# Tuning an antibody Fv against Hydra cystatin-B

The target is cystatin-B from Hydra vulgaris: MSMPGGTTAMKDATDEVQHIIEKVKDQVLGKVNDALENYKAISFKTQVVAGVNYFIKVDIGNDRYIHLRVFRPLPFDNEKFELHSVQEHKSKEDELKYF

The starting binder is an antibody Fv: VH: QVQLPESGPRLVKPSETLSLTCSVSGEPVIREYTYLTWIRQHPGKGLEWIGNIFYTGRTYYSPSLKTRLTISIDTSKNQFYLRLNSATAADTAVYYCAREYSPVGEYATGSFGMDVWGQGTTVTVSS VL: DIVMTQSPLSLPVTPGEPASISCRSSQSVVYVLGYDYLDWYLQKPGQSPQLLIYLASYRASGVPDRFSGSGSGTYFTLKISRVEAEDVGVYYCMQRLGLPYTFGQGTKVEIK

In silico complex, binder last:
Amino acid sequence: MSMPGGTTAMKDATDEVQHIIEKVKDQVLGKVNDALENYKAISFKTQVVAGVNYFIKVDIGNDRYIHLRVFRPLPFDNEKFELHSVQEHKSKEDELKYF
Amino acid sequence: QVQLPESGPRLVKPSETLSLTCSVSGEPVIREYTYLTWIRQHPGKGLEWIGNIFYTGRTYYSPSLKTRLTISIDTSKNQFYLRLNSATAADTAVYYCAREYSPVGEYATGSFGMDVWGQGTTVTVSS
Amino acid sequence: DIVMTQSPLSLPVTPGEPASISCRSSQSVVYVLGYDYLDWYLQKPGQSPQLLIYLASYRASGVPDRFSGSGSGTYFTLKISRVEAEDVGVYYCMQRLGLPYTFGQGTKVEIK
Repeated sequence: MSMPGGTTAMKDATDEVQHIIEKVKDQVLGKVNDALENYKAISFKTQVVAGVNYFIKVDIGNDRYIHLRVFRPLPFDNEKFELHSVQEHKSKEDELKYF
Repeated sequence: QVQLPESGPRLVKPSETLSLTCSVSGEPVIREYTYLTWIRQHPGKGLEWIGNIFYTGRTYYSPSLKTRLTISIDTSKNQFYLRLNSATAADTAVYYCAREYSPVGEYATGSFGMDVWGQGTTVTVSS
Repeated sequence: DIVMTQSPLSLPVTPGEPASISCRSSQSVVYVLGYDYLDWYLQKPGQSPQLLIYLASYRASGVPDRFSGSGSGTYFTLKISRVEAEDVGVYYCMQRLGLPYTFGQGTKVEIK
């Protein structure tokens, strides 16, 4: 059940989620060691906080994946997406969980 | 249990600075995705949001008070503060601190919003 | 500013009867994921405000189930299914989507 504050069920990525990871791409490049030979959102979960956290599985090419936690602030905060955490070296099958 | 007692002078002279402290007990003053908030209530009136500070240190102020207002945190004392410069009689009110909480984690626990308030402290601005 | 307008401003009630308070915002308070950033607070006589309802319809911890919130967008309702003597005080709606955060004028509920 989707209660405020918990993570939602996993969903396939949308164009909106792809745009979110594009907006934080420079921050991702500063945190990951691997080359981003691809950069495609695959699936995601959300979480209501003081804004929204997005937990996103990203295909970075050659059967390599990362998980991102991206914070979307409330509208009065200029809606700048912030990369708050990255998990490297994920597999396609690794579950998106809170991190 | 989290508590947020307010403290500070009860009488402030016009043109002086109104300074209040909110002492946080039961948790760290910095907590992810939490705003720490000042709200006031003029005599016989409703509630007015003054401003808050996010856990990142970013502050947000009511536009009507913005030029006179400072909110800050001291993690070593586990406190956050209100400073309102150039006080006038219009600043006479009961002042509350509150936390604006957002539960985090894999599963939801607790309430969103201003779920813990201090007891309030009355400040009178008078010569 | 997002203006919050409550109705009625004074609500005398008979114990055991239902009560209803409305709150209208001058702009939508809905954000992404469809949540309304609208809370309800009760200030009992001589006390600090306390949270009753968050995000329009979710009851805060420890709040009796006779309290319920509903509505979306710009119009919201707080209902008390059977008013008890301890429910007297001033009820405020508040939006926290836009700055400044704004409260309604308050609805004073008292036993007649």

The site combines the target's N-terminal M3–T7, a hairpin around V48–V52, a loop at P73–E79, neighbouring strand residues and C-terminal Y98. Antibody residues carry H: or L: for heavy or light chain and are numbered sequentially along each; target residues have no prefix.

Every structure and binding outcome here is computed, and nothing was measured. Each mutant is built on and compared with the reference, the best design so far.

## F to Y at H:54, Y to L at L:31, V to T at L:32

Should we worry that these changes wreck binding?

Result: Yes, predicted binding is far worse.

In the reference, H:F54 lies against A50 and F71, L:Y31 covers P73–P75 and hydrogen-bonds to the P73 backbone, and L:V32 touches V52 and R72. The mutant has no reliable pose, so the culprit is unclear.

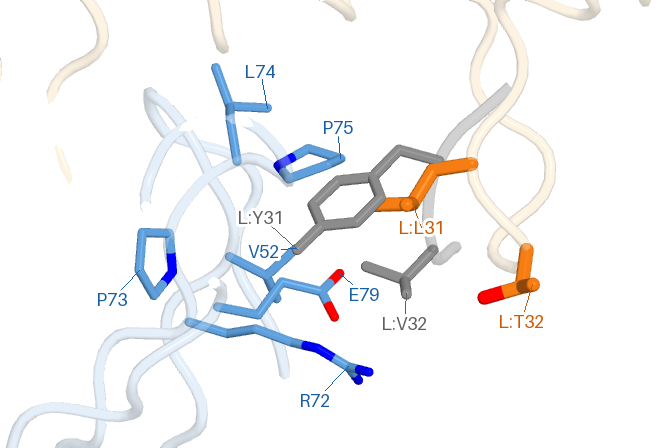
Y to L at L:31 and V to T at L:32, overlaid on the earlier pose near V52 and R72–P75, with old side chains gray, new ones orange and target residues blue. Dashes in these pictures mark polar contacts in a single prediction; a bond that most other predictions lack is treated as absent in the text.

## Y to Q at L:37

Does this CDR-L1 change leave binding unchanged?

Result: Yes, the prediction is about the same.

Glutamine rests against L74 as tyrosine does, suggesting this contact needs no ring.

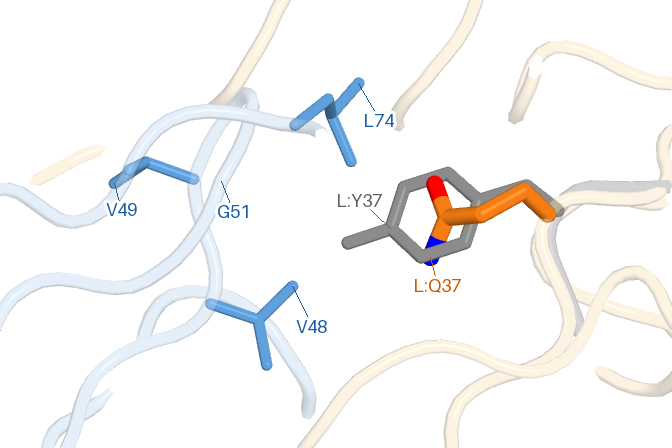
Y to Q at L:37, with V48, V49, G51 and L74.

## Y to F at H:60

Does binding survive this CDR-H2 change intact?

Result: Yes, and it is predicted to improve.

The ring stays against F76 and D77 but loses its hydrogen bond to D77, while L:Y31 gains contact with E79. Perhaps that bond does not repay the cost of stripping water from the hydroxyl. H:F60 joins the reference.

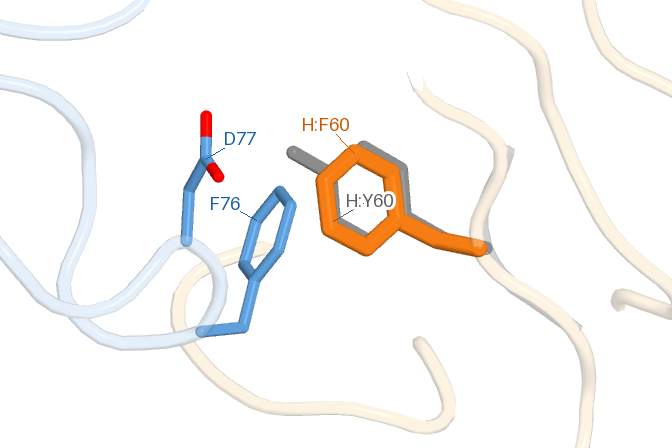
Y to F at H:60, with F76 and D77.

## F to Y at H:112, Y to K at L:31, L to I at L:55

What should these changes do to binding, if anything?

Result: Probably weaken it greatly.

No dependable pose emerges. The changes add a hydroxyl to the ring against P4, G5, V48 and V49, put a charge by nonpolar P73–P75, and reshape L:55 beside P4. Any could be responsible.

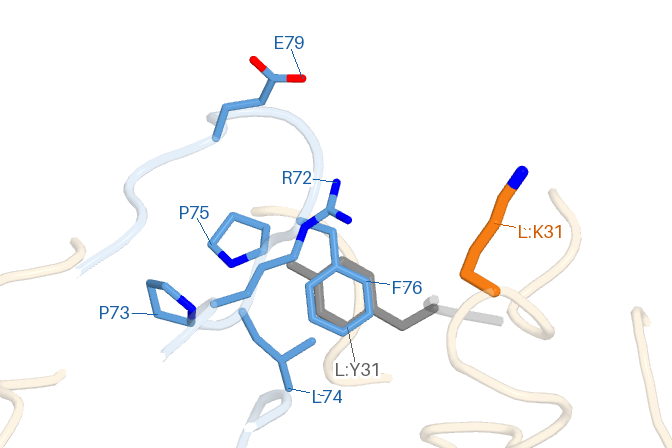
Y to K at L:31, with R72–F76 and E79.

## Y to V at L:37

Is this change cause for worry?

Result: Yes, binding is predicted to worsen.

Valine still touches L74, but H:F54 loses A50. Since glutamine is tolerated, short, branched valine may simply fill the space less well.

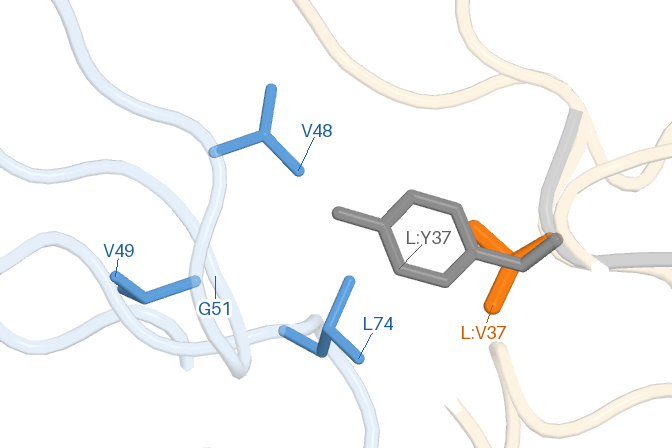
Y to V at L:37, with V48, V49, G51 and L74.

## S to R at H:102, P to N at H:103, V to W at L:32

Is binding unchanged by this combination?

Result: No, modelled binding goes down.

H:S102 touches V49 and hydrogen-bonds to the A50 backbone; arginine, perhaps too bulky, does neither. H:N103 finds no stable contact. L:W32 additionally reaches target E16 and Y54, but neighbouring L:Y31 loses E79.

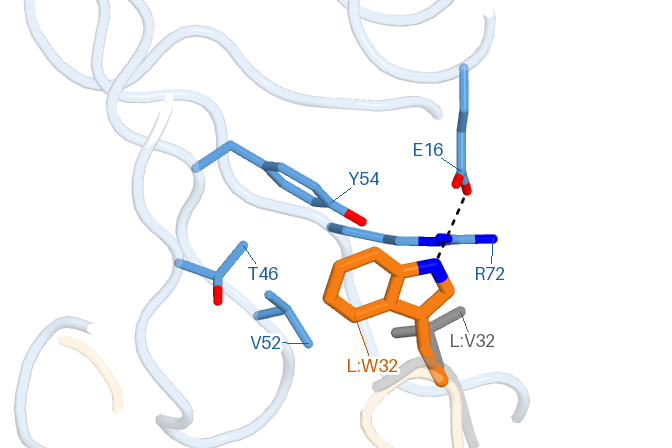
V to W at L:32, with target E16, T46, V52, Y54 and R72.

## G to T at H:105, V to I at L:32, L to A at L:33

Does binding come through these changes intact?

Result: No, it is predicted to weaken.

The backbone hydrogen bond from H:105 to Q47 disappears, and H:E106 loses bonds to T7, K45 and Y98. Glycine may permit a CDR-H3 shape that threonine resists. L:I32 keeps valine's contacts, but L:A33 no longer reaches T46 or V52.

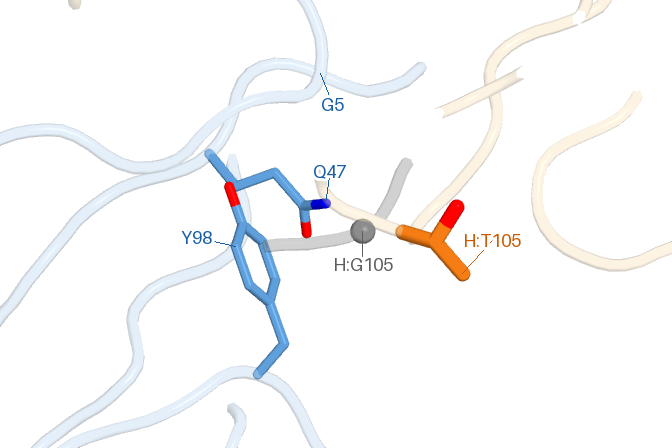
G to T at H:105, with G5, Q47 and Y98.

## P to L at H:103, L to D at L:33, L to F at L:97

What would you expect these changes to do?

Result: Probably weaken binding a great deal.

L:D33 trades T46 for V48 and keeps V52, placing a charge against nonpolar valines, which is plausibly costly. H:L103 only grazes the target and L:F97 stays on P75. H:E106 also loses its backbone pairing with T7.

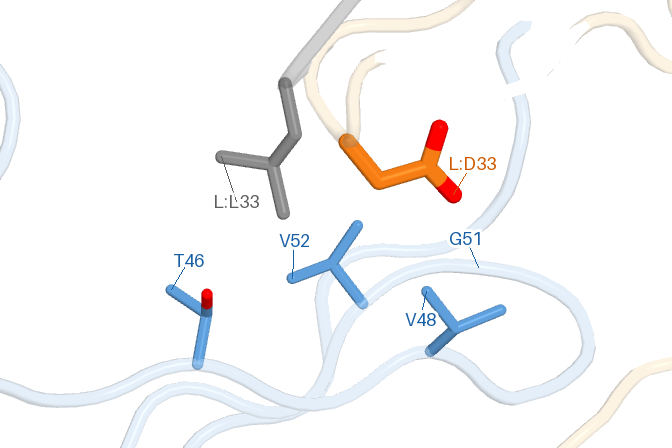
L to D at L:33, with T46, V48, G51 and V52.

## F to Y at H:60, F to P at H:112, L to S at L:99

Might these changes damage binding?

Result: Yes, the prediction is worse.

H:P112 abandons the patch formed by P4, G5, V48 and V49, and H:E106 loses its backbone pairing with T7. L:S99 offers F76 less nonpolar surface than leucine. H:Y60 regains the D77 bond but undoes an earlier gain.

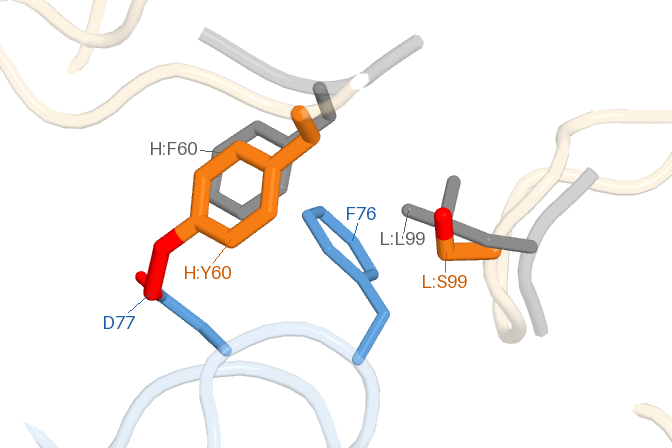
F to Y at H:60 and L to S at L:99, with F76 and D77.

## L to E at L:33, Y to H at L:35, Y to W at L:54

Do these changes leave binding as it is?

Result: Yes, it is predicted to stay about level.

L:E33 touches V48 and V52 and hydrogen-bonds to T46; being longer than aspartate, it may accommodate its charge better. L:H35 keeps P4 and V48, while framework L:W54 sits more fully against P4. The reference stays.

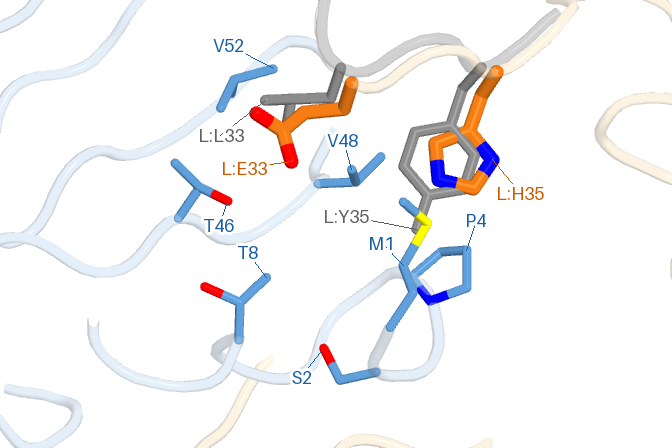
L to E at L:33 and Y to H at L:35, with P4, T46, V48 and V52.

## E to D at H:106, Y to W at L:31, L to F at L:55

Does binding survive this combination?

Result: Yes, and predicted binding improves.

L:W31 gives up the P73 hydrogen bond but spreads onto G51, V52 and R72, the latter two at L:V32's expense. L:F55 adds V48 to its P4 contact. H:D106 loses the K45 salt bridge yet still bonds to T7 and Y98. Broader packing may explain the gain, and all three changes carry forward.

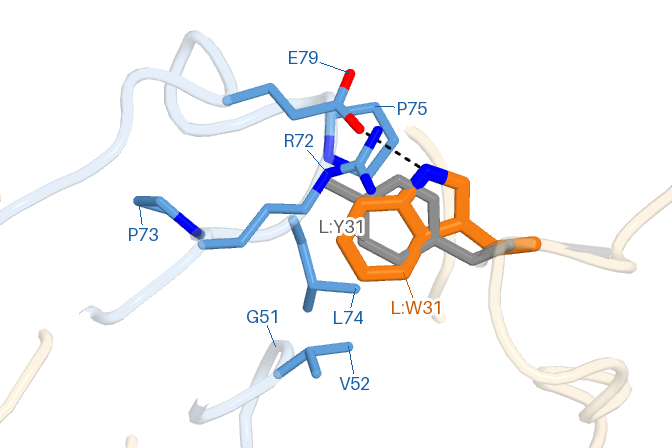
Y to W at L:31, with G51, V52, R72–P75 and E79.

## V to I at H:104, F to L at H:112, Y to W at L:37

What effect would you expect here, if any?

Result: Probably stronger binding.

L:W37 extends from L74 to V48 and A50, plausibly filling space beside the hairpin. H:L112 keeps G5 and V48 but releases P4 and V49, and H:I104 stays on Y98. Credit cannot be divided; all three enter the reference.

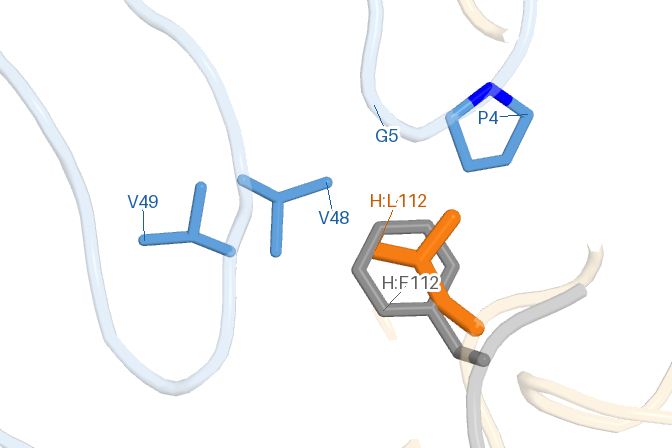
F to L at H:112, with P4, G5, V48 and V49.

## F to Y at H:60, W to Y at L:31, Y to F at L:101

Should these aromatic swaps worry us?

Result: Yes, computed binding declines.

Both tyrosines recover their hydrogen bonds, to D77 and P73, but L:31 loses G51, V52 and R72. L:F101 stays on F76. This fits packing mattering more than those bonds.

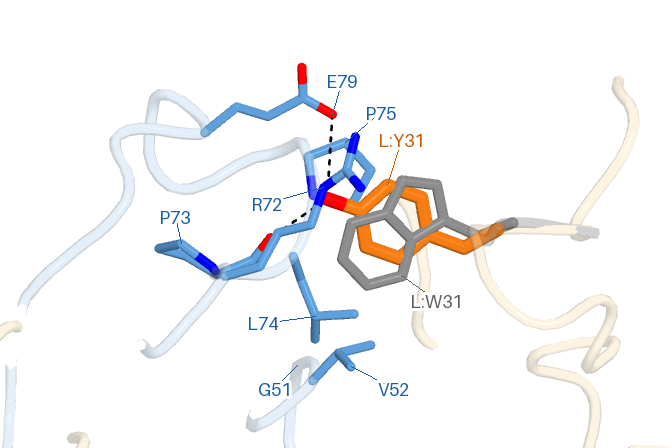
W to Y at L:31, with G51, V52, R72–P75 and E79.

## Y to R at H:33, S to G at H:102, Y to R at L:58

Do these changes leave binding alone?

Result: No, predicted binding falls sharply.

H:Y33 in CDR-H1 rests on F71 and hydrogen-bonds to N53, R69 and H84. Arginine loses these interactions and brings positive charge near R69, a likely repulsion. H:G102 loses the A50 bond, and L:R58 loses M3.

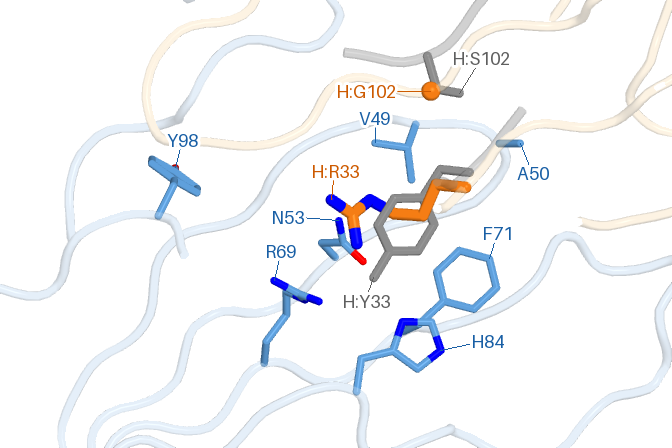
Y to R at H:33 and S to G at H:102, with V49, A50, N53, R69, F71 and H84.

## P to A at H:103

Does binding survive this CDR-H3 change?

Result: Yes, it is predicted to be essentially intact.

Alanine keeps G5 and loses V49, so proline's extra contact appears dispensable. The reference keeps proline.

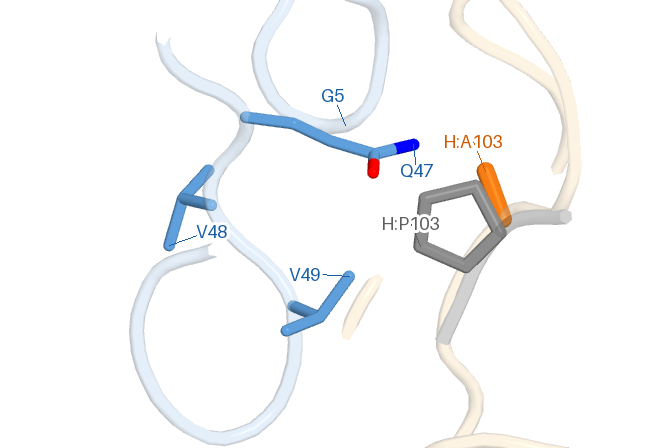
P to A at H:103, with G5 and Q47–V49.

## What this target wants

The best design is predicted to bind far better than the start, with a confidently modelled interface. It carries H:F60, H:I104, H:D106, H:L112, L:W31, L:W37 and L:F55.

Its sequence is: VH: QVQLPESGPRLVKPSETLSLTCSVSGEPVIREYTYLTWIRQHPGKGLEWIGNIFYTGRTFYSPSLKTRLTISIDTSKNQFYLRLNSATAADTAVYYCAREYSPIGDYATGSLGMDVWGQGTTVTVSS VL: DIVMTQSPLSLPVTPGEPASISCRSSQSVVWVLGYDWLDWYLQKPGQSPQLLIYFASYRASGVPDRFSGSGSGTYFTLKISRVEAEDVGVYYCMQRLGLPYTFGQGTKVEIK

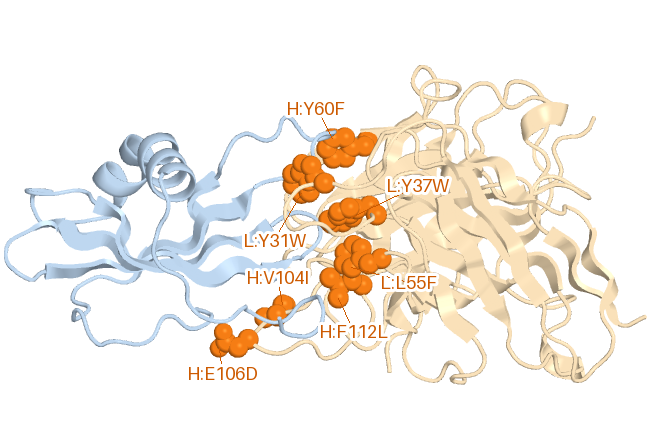
The final complex, target pale blue and binder pale orange, with changed side chains as orange spheres.

The predictions favor broad nonpolar packing: tryptophans at L:31 and L:37 spanning the hairpin and P73–P75, phenylalanine at H:60 against F76, and hydrophobic side chains at H:112 and L:55 against P4, G5 and V48. They also favor keeping the polar anchors: H:Y33 facing N53, R69 and H84, H:S102 and H:G105 bonding to A50 and Q47, and an acidic H:106 at T7 and Y98.

They argue against valine at L:37 and tyrosine at H:60. Less certainly, since these come in combinations, they disfavor positive charge near R69, leucine or lysine at L:31, alanine or aspartate at L:33, and proline or tyrosine at H:112.